# Editing an antibody Fv against UPF0235 protein A3B15_03055

The binder covered a patch of strands and adjoining loops on UPF0235 protein A3B15_03055. This surface drew on both ends of the target's chain and mixed charged, polar and hydrophobic side chains.

Target sequence: MNLRIRVLPSAKQTQIVEEKGNYLKIKLHSPAREGKANKELIEVLADKFKVSKSRVEIIKGLAVKDKVVRIY

Starting Fv: VH: QVQLVQSGAEVKKPGASVKVSCKASGYTFTKYFVHWVRQAPGQGLEWMGYIYPKDGFTKYNEKFRGKATMTSDTSASTAYMELSSLRSDDTAVYYCAREAKAKLRMGYWGQGTTVTVSS VL: DIVMTQSPSTLSASVGDRVTITCKASQDVGDFLAWYQQKPGKAPKLLISDADTLQSGVPSRFSGSGSGTEFTLTISSLQPDDFATYFCQQDFYEPQTFGQGTKLEIK

Predicted complex (target, then binder):
Amino acid sequence: MNLRIRVLPSAKQTQIVEEKGNYLKIKLHSPAREGKANKELIEVLADKFKVSKSRVEIIKGLAVKDKVVRIY
Amino acid sequence: QVQLVQSGAEVKKPGASVKVSCKASGYTFTKYFVHWVRQAPGQGLEWMGYIYPKDGFTKYNEKFRGKATMTSDTSASTAYMELSSLRSDDTAVYYCAREAKAKLRMGYWGQGTTVTVSS
Amino acid sequence: DIVMTQSPSTLSASVGDRVTITCKASQDVGDFLAWYQQKPGKAPKLLISDADTLQSGVPSRFSGSGSGTEFTLTISSLQPDDFATYFCQQDFYEPQTFGQGTKLEIK
Repeated sequence: MNLRIRVLPSAKQTQIVEEKGNYLKIKLHSPAREGKANKELIEVLADKFKVSKSRVEIIKGLAVKDKVVRIY
Repeated sequence: QVQLVQSGAEVKKPGASVKVSCKASGYTFTKYFVHWVRQAPGQGLEWMGYIYPKDGFTKYNEKFRGKATMTSDTSASTAYMELSSLRSDDTAVYYCAREAKAKLRMGYWGQGTTVTVSS
Repeated sequence: DIVMTQSPSTLSASVGDRVTITCKASQDVGDFLAWYQQKPGKAPKLLISDADTLQSGVPSRFSGSGSGTEFTLTISSLQPDDFATYFCQQDFYEPQTFGQGTKLEIK
């Protein structure tokens, strides 16, 4: 399953703020910089879809706010 | 070099089952999805589903749910697809394919297995 | 399911011609579009991934373009080895789906 993710970094708290079909808008506490935000995004999605983190992969947009994530 | 070698052609009667094998070499079998794709004579390609050999996770095109069963044997680096209750319209070439990267594009293909169902 | 519509279904061309095949997706698939070449009796061969990324070992006369719903495969100077059937495939939505194919014929 592929999801289109819009990340809003440096938020007060992490939360999913919009969900429409394969689209999610997600606030992340972590800053926009690659690595920390991406790690937190993987954890949020793994928890939401009740899968291990190894089943969540950012396949597009590693360094940008608009990402594609594969969950399998 | 990545290689997928499939079992030989099969001729079956309606109502029988067939199990096609796909032996992988040249890469770590448990790290990549194996897809199955069919092509009926003179027709296009249909994605049937995939298996993740590490843990046996499968996903099926709903069209083939109940018809196809995908399994793998990690000790033999081999993926399998079983087709049950064969009908004449199951006659096709069946391909296994591995993703080119950690994506759904099929960059490495087996040679195909022709399954013929005739009365 | 996402419908992938190729045009034309059959294309006749001469060696040296510039050939363009189009693929239209029924919904926005981003750049999750691949092109395959298939010759009779053989497995498909991946030519292009991510709409425009040429695969290793594929001649540079092949190129892809497009995003969203409309995509093209171009052969800049057709060679005898290029007579085959070409398929587009989207892999953003499940199930993954292929176009019906474009048969490229030489005269």

Nothing was tested at the bench: all structures and effects on binding were computed. Binder residues carry H: for the heavy chain or L: for the light chain, and target residues have no prefix. Numbering runs sequentially along each chain rather than following an antibody scheme. Each mutant was made from, and compared with, the best design so far, called the parent.

## L:p.Asp31Tyr and L:p.Tyr93His

Once L:p.Asp31Tyr and L:p.Tyr93His were introduced, predicted binding became far weaker. L:Asp31 in CDR-L1 had formed a salt bridge with Lys60, while L:Tyr93 in CDR-L3 had only grazed Arg4 and Asn22. The mutant could not be placed reliably on the target. Losing the charge pair was a plausible cause, although the edits were not separated.

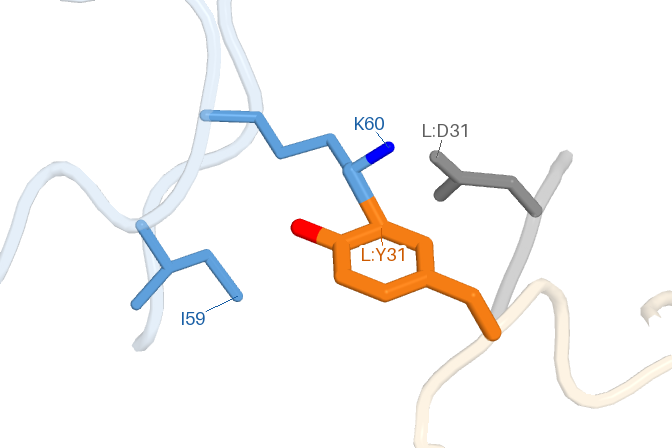
L:p.Asp31Tyr beside Ile59 and Lys60, with the old side chain in gray, the new one in orange and target residues in blue. Throughout, dashed lines are the polar contacts of just the one model drawn; only those that persist from model to model count as bonds in the text.

## H:p.Phe33His, H:p.Ala102Asn and L:p.Phe32Asp

The binder was altered by H:p.Phe33His, H:p.Ala102Asn and L:p.Phe32Asp, and its modelled grip loosened sharply. H:Phe33 in CDR-H1 had rested against Tyr72, and L:Phe32 against Ile59, Lys60 and Val68. H:Ala102 in CDR-H3 had made only glancing contact. No dependable complex emerged, perhaps because too much nonpolar surface turned polar at once.

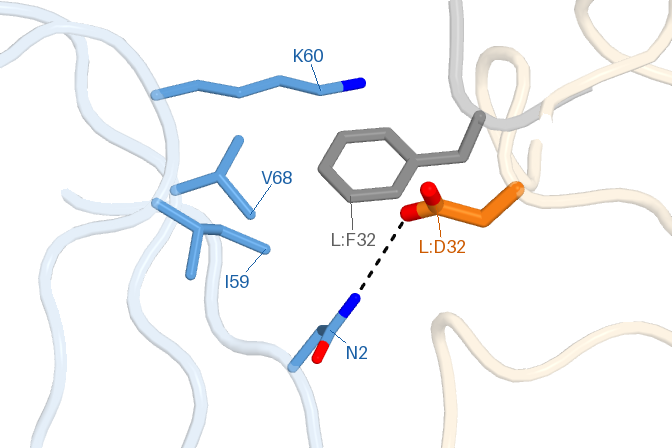
L:p.Phe32Asp with the target's Asn2, Ile59, Lys60 and Val68.

## H:p.Tyr52Lys

The H:p.Tyr52Lys mutant showed far better predicted binding and became the parent. In CDR-H2, tyrosine had simply leaned on Tyr72. Lysine kept that packing and added a hydrogen bond to the same residue, while L:Phe32 lost its packing against Lys60. The gain probably reflected lysine's combination of a flexible hydrocarbon stem and a hydrogen-donating tip.

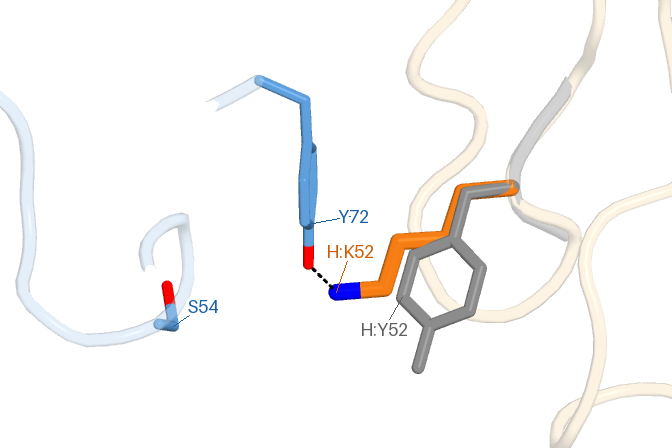
H:p.Tyr52Lys near Ser54 and Tyr72, with the old binder laid onto the new pose.

## H:p.Phe33Trp and L:p.Phe32Met

The mutant carrying H:p.Phe33Trp and L:p.Phe32Met was predicted to be a far worse binder than the parent. Tryptophan covered Arg70 and Tyr72, as the parent's phenylalanine had, and methionine kept Val68 while also reaching Lys60. However, H:Lys103 now lay near Arg70 and H:Arg105 near Lys60. Repulsion between these positive charges may have outweighed the packing.

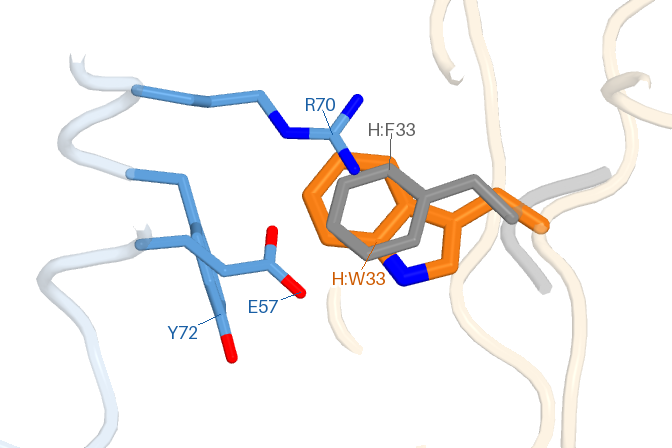
H:p.Phe33Trp with the target's Glu57, Arg70 and Tyr72.

## H:p.Lys52His and H:p.Glu99Arg

Together, H:p.Lys52His and H:p.Glu99Arg were predicted to disfavor complex formation strongly. They replaced the lysine bonded to Tyr72 and the CDR-H3 glutamate that formed a salt bridge with Arg70. No trustworthy pose remained from which to read new contacts, and either edit could have contributed.

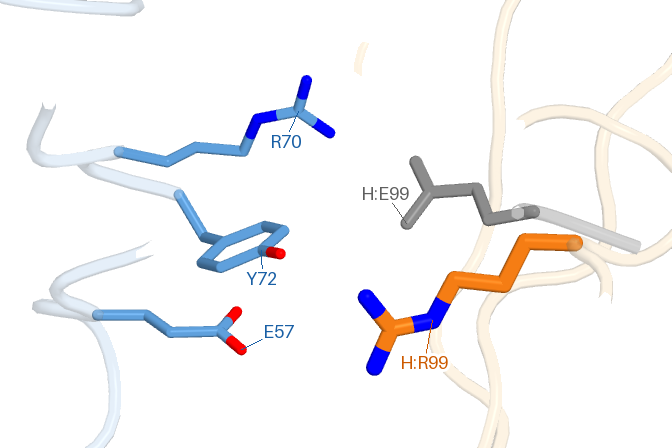
H:p.Glu99Arg with the target's Glu57, Arg70 and Tyr72.

## H:p.Glu99Arg

For H:p.Glu99Arg alone, computed affinity was far lower than the parent's. The binder again lacked a reliable placement, even with H:Lys52 intact. This charge reversal was therefore damaging by itself, presumably because it exchanged attraction to Arg70 for repulsion.

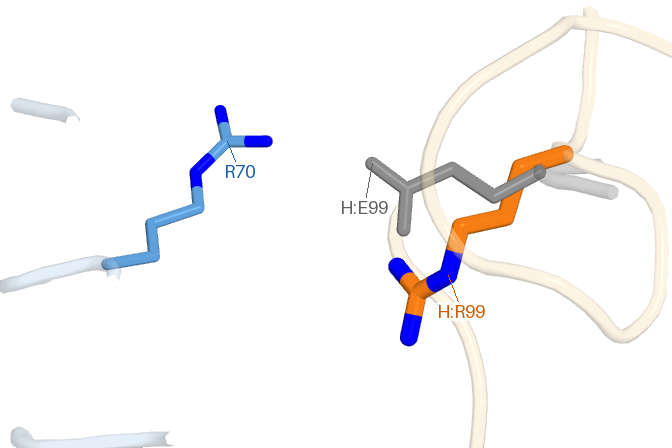
H:p.Glu99Arg beside the target's Arg70.

## H:p.Phe57Trp

Once H:p.Phe57Trp was introduced, the Fv became a much weaker binder in the prediction. This CDR-H2 phenylalanine had lain against Arg55 and Tyr72, but tryptophan kept only Tyr72. H:Lys52 also lost its hold on Tyr72, and H:Phe33 came away from Arg70. The larger ring seemed to disturb its neighbors more than added light-chain packing could repay.

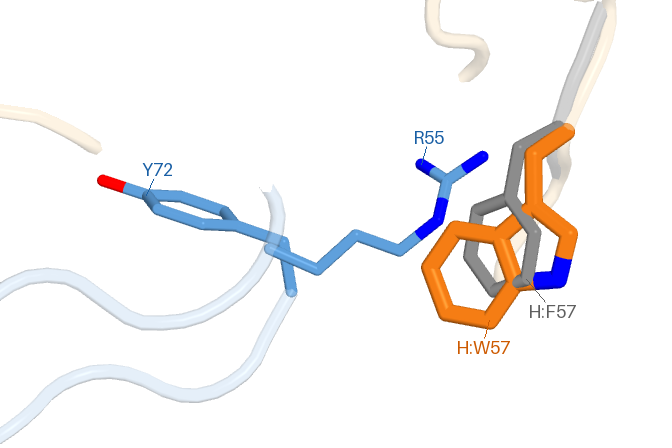
H:p.Phe57Trp near Arg55 and Tyr72, with the old binder laid onto the new pose.

## H:p.Leu104Ser

The edit H:p.Leu104Ser greatly loosened the binder's predicted grip. Leucine in CDR-H3 had nestled against Ile59, whereas serine formed a hydrogen bond with Arg70. Nearby, H:Lys103 lost a salt bridge with Glu57 and approached the like-charged Lys60. The new polar bond was apparently poor compensation for the hydrophobic contact and the charge pair.

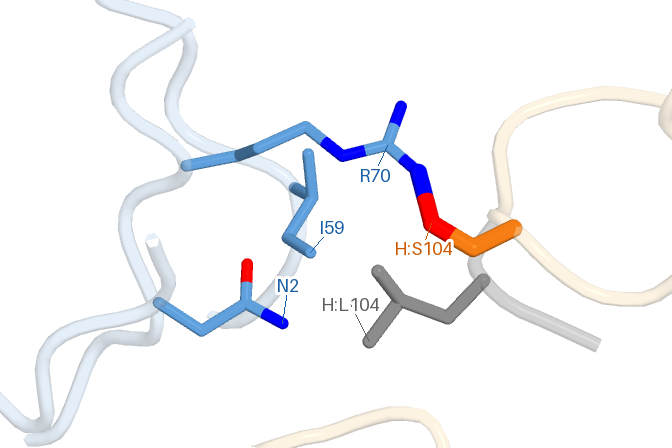
H:p.Leu104Ser with the target's Asn2, Ile59 and Arg70.

## L:p.Phe32Asn and L:p.Tyr93Phe

The mutant with L:p.Phe32Asn and L:p.Tyr93Phe showed better computed binding, and both edits were carried forward. L:Asn32 traded the old ring's contact with Val68 for a hydrogen bond to Lys60, and L:Phe92 took over the packing on Val68. L:Phe93 only brushed Asn22, where tyrosine had sat more closely. A neutral amide plausibly suited Lys60, but neither edit was tested alone.

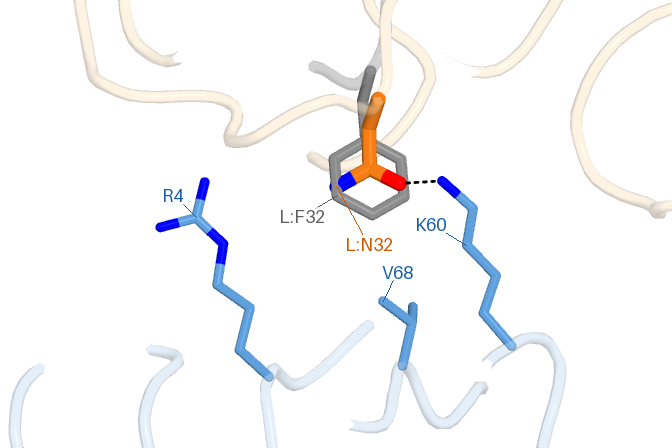
L:p.Phe32Asn with the target's Arg4, Lys60 and Val68.

## H:p.Glu99Pro, L:p.Asn32Asp and L:p.Leu33Val

With H:p.Glu99Pro, L:p.Asn32Asp and L:p.Leu33Val, the mutant was modelled as a far worse binder than the parent. H:Glu99 had paired with Arg70 and L:Asn32 with Lys60, while L:Leu33 had no consistent target contact. The new binding geometry was uncertain. Proline removed a negative charge and may have distorted CDR-H3, though its share of the loss was unresolved.

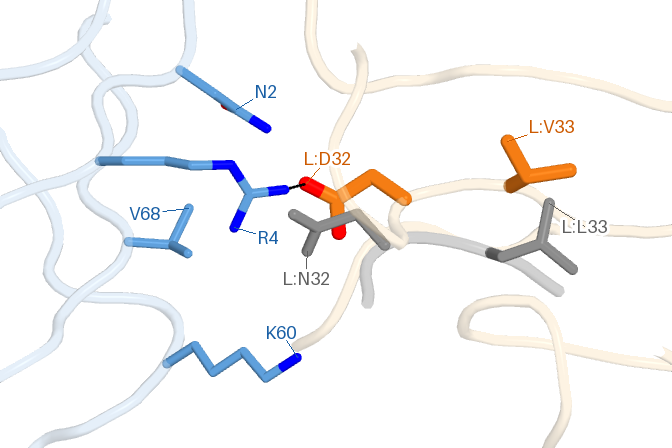
L:p.Asn32Asp and L:p.Leu33Val with the target's Asn2, Arg4, Lys60 and Val68.

## L:p.Val29Arg and L:p.Phe92Trp

L:p.Val29Arg and L:p.Phe92Trp were together expected to disfavor the complex heavily. L:Phe92 had made a backbone hydrogen bond to Asn2 and fitted among Asn2, Leu3, Arg4, Asn22 and Val68. In a shifted pose, tryptophan lacked that bond and met Leu3, Gly21 and Asn22. L:Arg29 skimmed Asn22, where valine had skimmed Arg4. The salt bridges from H:Asp55 to Arg55 and L:Asp28 to Arg4 disappeared, suggesting that added bulk had displaced the whole binder.

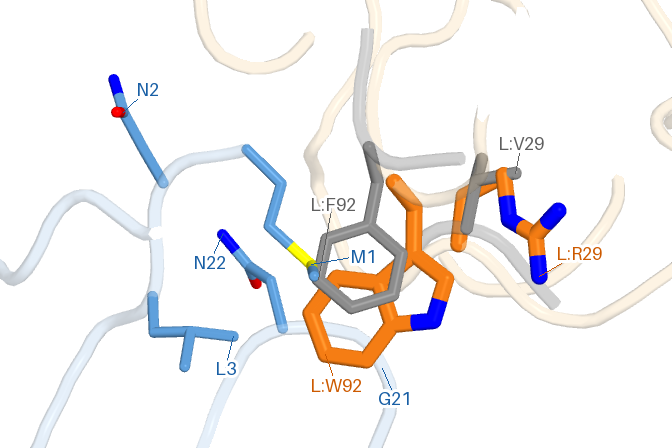
L:p.Phe92Trp and L:p.Val29Arg near Asn2, Leu3, Gly21 and Asn22, with the old binder laid onto the new pose.

## H:p.Ala102Gly

Predicted affinity for the H:p.Ala102Gly mutant was lower than the parent's. Alanine and glycine both scarcely reached Ile59, so the contacts did not explain the result. Glycine may have made CDR-H3 more flexible and costlier to order on binding.

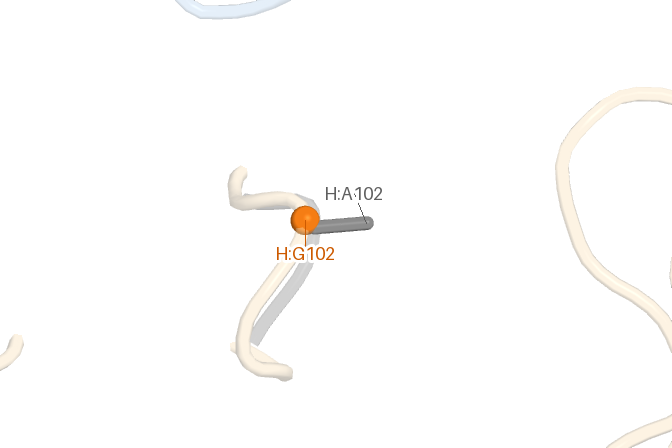
H:p.Ala102Gly, with no target residue close enough to be drawn.

## H:p.Lys52Met, H:p.Glu99Gly and L:p.Asp50Glu

Once H:p.Lys52Met, H:p.Glu99Gly and L:p.Asp50Glu were in place, modelled binding became far weaker. No convincing pose was found. Methionine lacked the amine available for bonding to Tyr72, and glycine lacked the acid that had paired with Arg70. In CDR-L2, glutamate lengthened a side chain that had formed a salt bridge with Lys60. Any of these could have mattered.

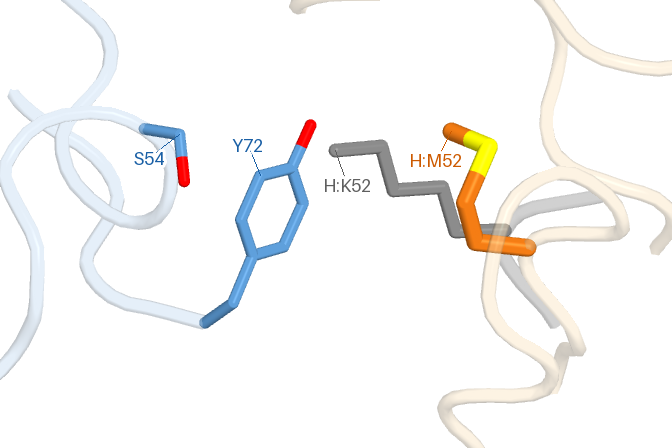
H:p.Lys52Met with the target's Ser54 and Tyr72.

## H:p.Phe57Tyr, H:p.Lys103Ser and H:p.Arg105Ala

The binder was altered by H:p.Phe57Tyr, H:p.Lys103Ser and H:p.Arg105Ala. Its predicted grip tightened, and this mutant became the parent. H:Tyr57 stayed against Tyr72 but left Arg55. H:Lys103 had paired with Glu57 and packed against Ile59, yet also sat near Arg70, while H:Arg105 had sat near Lys60. Serine merely grazed Ile59, and alanine made no lasting contact. Relief of repulsion may have outweighed the lost salt bridge, although no edit could be credited alone.

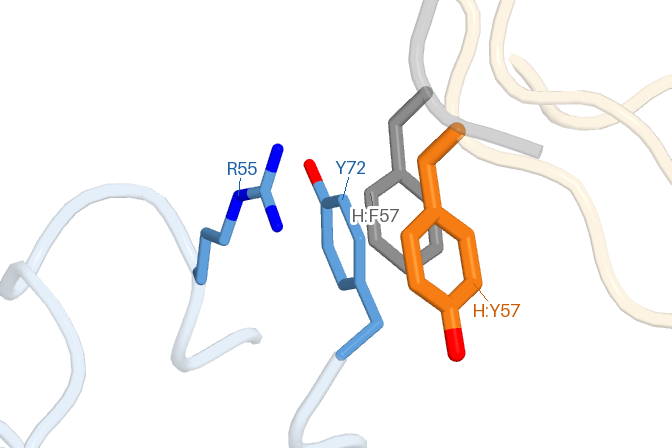
H:p.Phe57Tyr with the target's Arg55 and Tyr72.

## H:p.Glu99Gln and L:p.Glu94Leu

The mutant with H:p.Glu99Gln and L:p.Glu94Leu showed poorer predicted binding. Glutamine reduced the salt bridge with Arg70 to a hydrogen bond, and L:Leu94 lost glutamate's faint contact with Met1 and Asn2. A new salt bridge from H:Lys52 to Glu57 did not make up the difference. The decline was milder than in earlier mutants replacing H:Glu99, perhaps because glutamine still engaged Arg70.

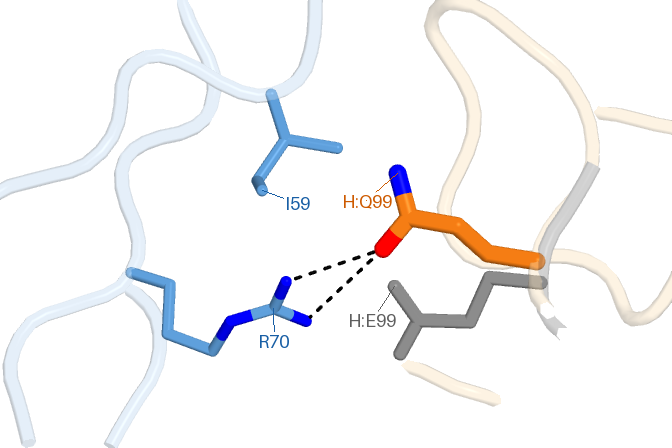
H:p.Glu99Gln with the target's Ile59 and Arg70.

## H:p.Tyr57Trp, H:p.Glu99Tyr and H:p.Ala102Glu

Combining H:p.Tyr57Trp, H:p.Glu99Tyr and H:p.Ala102Glu gave a far worse predicted binder than the parent. Tryptophan reached Arg55 as well as Tyr72, and H:Glu102 met Leu62, where alanine had only brushed Ile59 and Lys60. H:Tyr99, however, hardly touched Glu57 and Arg70. Extra packing apparently could not replace the salt bridge to Arg70, though H:Trp57 had also fared badly alone.

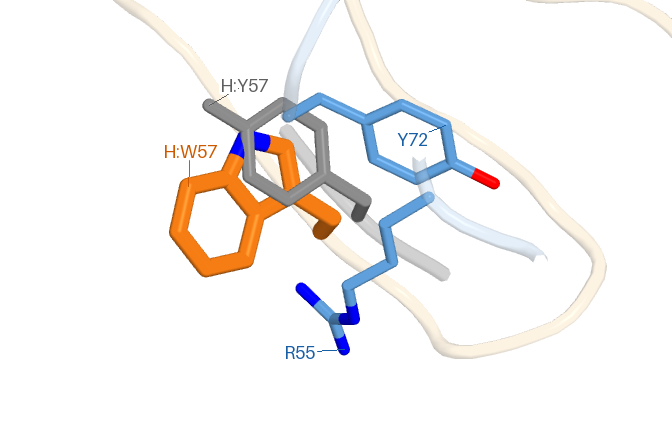
H:p.Tyr57Trp with the target's Arg55 and Tyr72.

## H:p.Phe33His and H:p.Tyr57Phe

H:p.Phe33His with H:p.Tyr57Phe was predicted to disfavor complex formation. Histidine preserved the packing against Arg70 and Tyr72 and added hydrogen bonds to both, while H:Phe57 remained on Tyr72. Yet H:Lys52 lost its hydrogen bond to Tyr72. The new bonds may not have repaid that loss and the cost of burying a polar ring, and removing the H:Tyr57 hydroxyl could also have contributed.

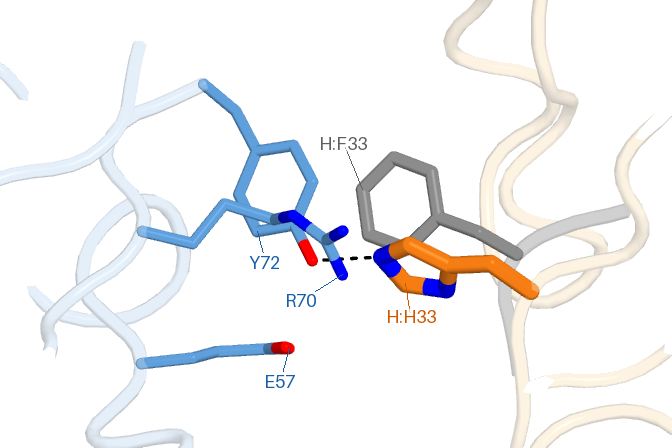
H:p.Phe33His with the target's Glu57, Arg70 and Tyr72.

## H:p.Tyr57Asn and L:p.Asp31Tyr

With H:p.Tyr57Asn and L:p.Asp31Tyr, computed affinity fell far below the parent's. The edits removed a ring from beside Tyr72 and an acid from beside Lys60, and the complex could not be modelled with confidence. Both mutants carrying L:p.Asp31Tyr behaved this way, which implicated the lost salt bridge without isolating it.

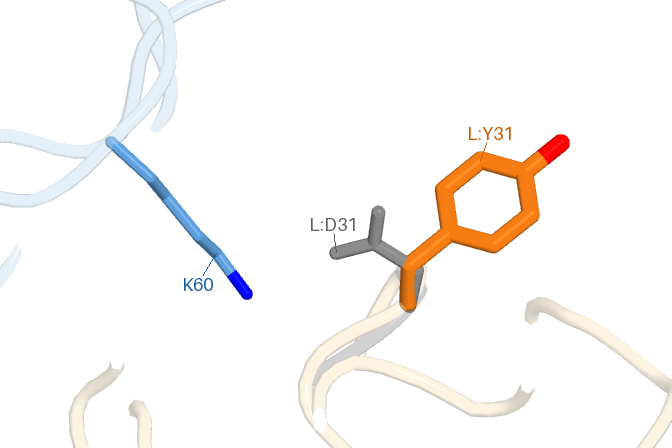
L:p.Asp31Tyr near Lys60, with the mutant laid onto the earlier design's pose.

## The resulting design

The best design overall carried H:p.Tyr52Lys, H:p.Phe57Tyr, H:p.Lys103Ser, H:p.Arg105Ala, L:p.Phe32Asn and L:p.Tyr93Phe. It was predicted to bind far better than the starting Fv, with a confidently modelled interface.

Its sequence: VH: QVQLVQSGAEVKKPGASVKVSCKASGYTFTKYFVHWVRQAPGQGLEWMGYIKPKDGYTKYNEKFRGKATMTSDTSASTAYMELSSLRSDDTAVYYCAREAKASLAMGYWGQGTTVTVSS VL: DIVMTQSPSTLSASVGDRVTITCKASQDVGDNLAWYQQKPGKAPKLLISDADTLQSGVPSRFSGSGSGTEFTLTISSLQPDDFATYFCQQDFFEPQTFGQGTKLEIK

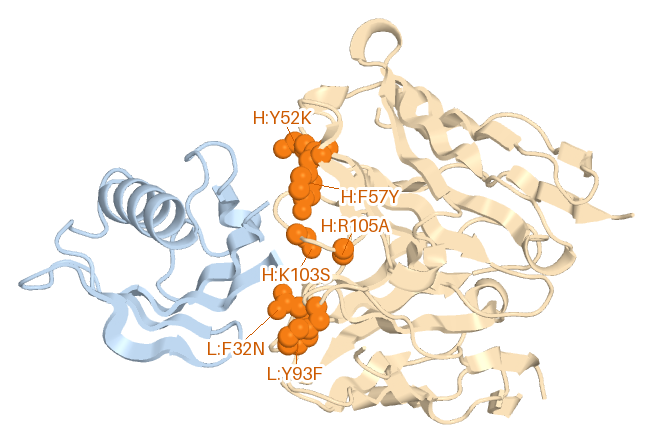
The whole final complex, with the target in pale blue, the binder in pale orange and side chains that differ from the start as orange spheres.

## What this target wants from a binder

The predictions favored acids facing the target's basic residues: H:Glu99 at Arg70, H:Asp55 at Arg55, L:Asp28 at Arg4, and L:Asp31 and L:Asp50 at Lys60. Evidence was strongest for H:Glu99, since every mutant replacing it lost ground. A neutral amide at L:32 and small, uncharged residues at H:103 and H:105 were also favored, though only as parts of combined edits.

Around Tyr72, the preferred arrangement was a hydrogen-bonding lysine at H:52, with phenylalanine at H:33 and tyrosine at H:57. Hydrophobic support came from H:Leu104 on Ile59 and from L:Phe92 against the target's first strand and Val68.

The predictions argued against positive charge near Arg70 or Lys60, tryptophan at H:57, serine at H:104 and glycine at H:102. Tryptophan at H:33 or L:92 was also suspect, though neither was tested alone. Overall, they favored matched charges and modestly sized rings over added contacts that came at the expense of a neighbor's hydrogen bond.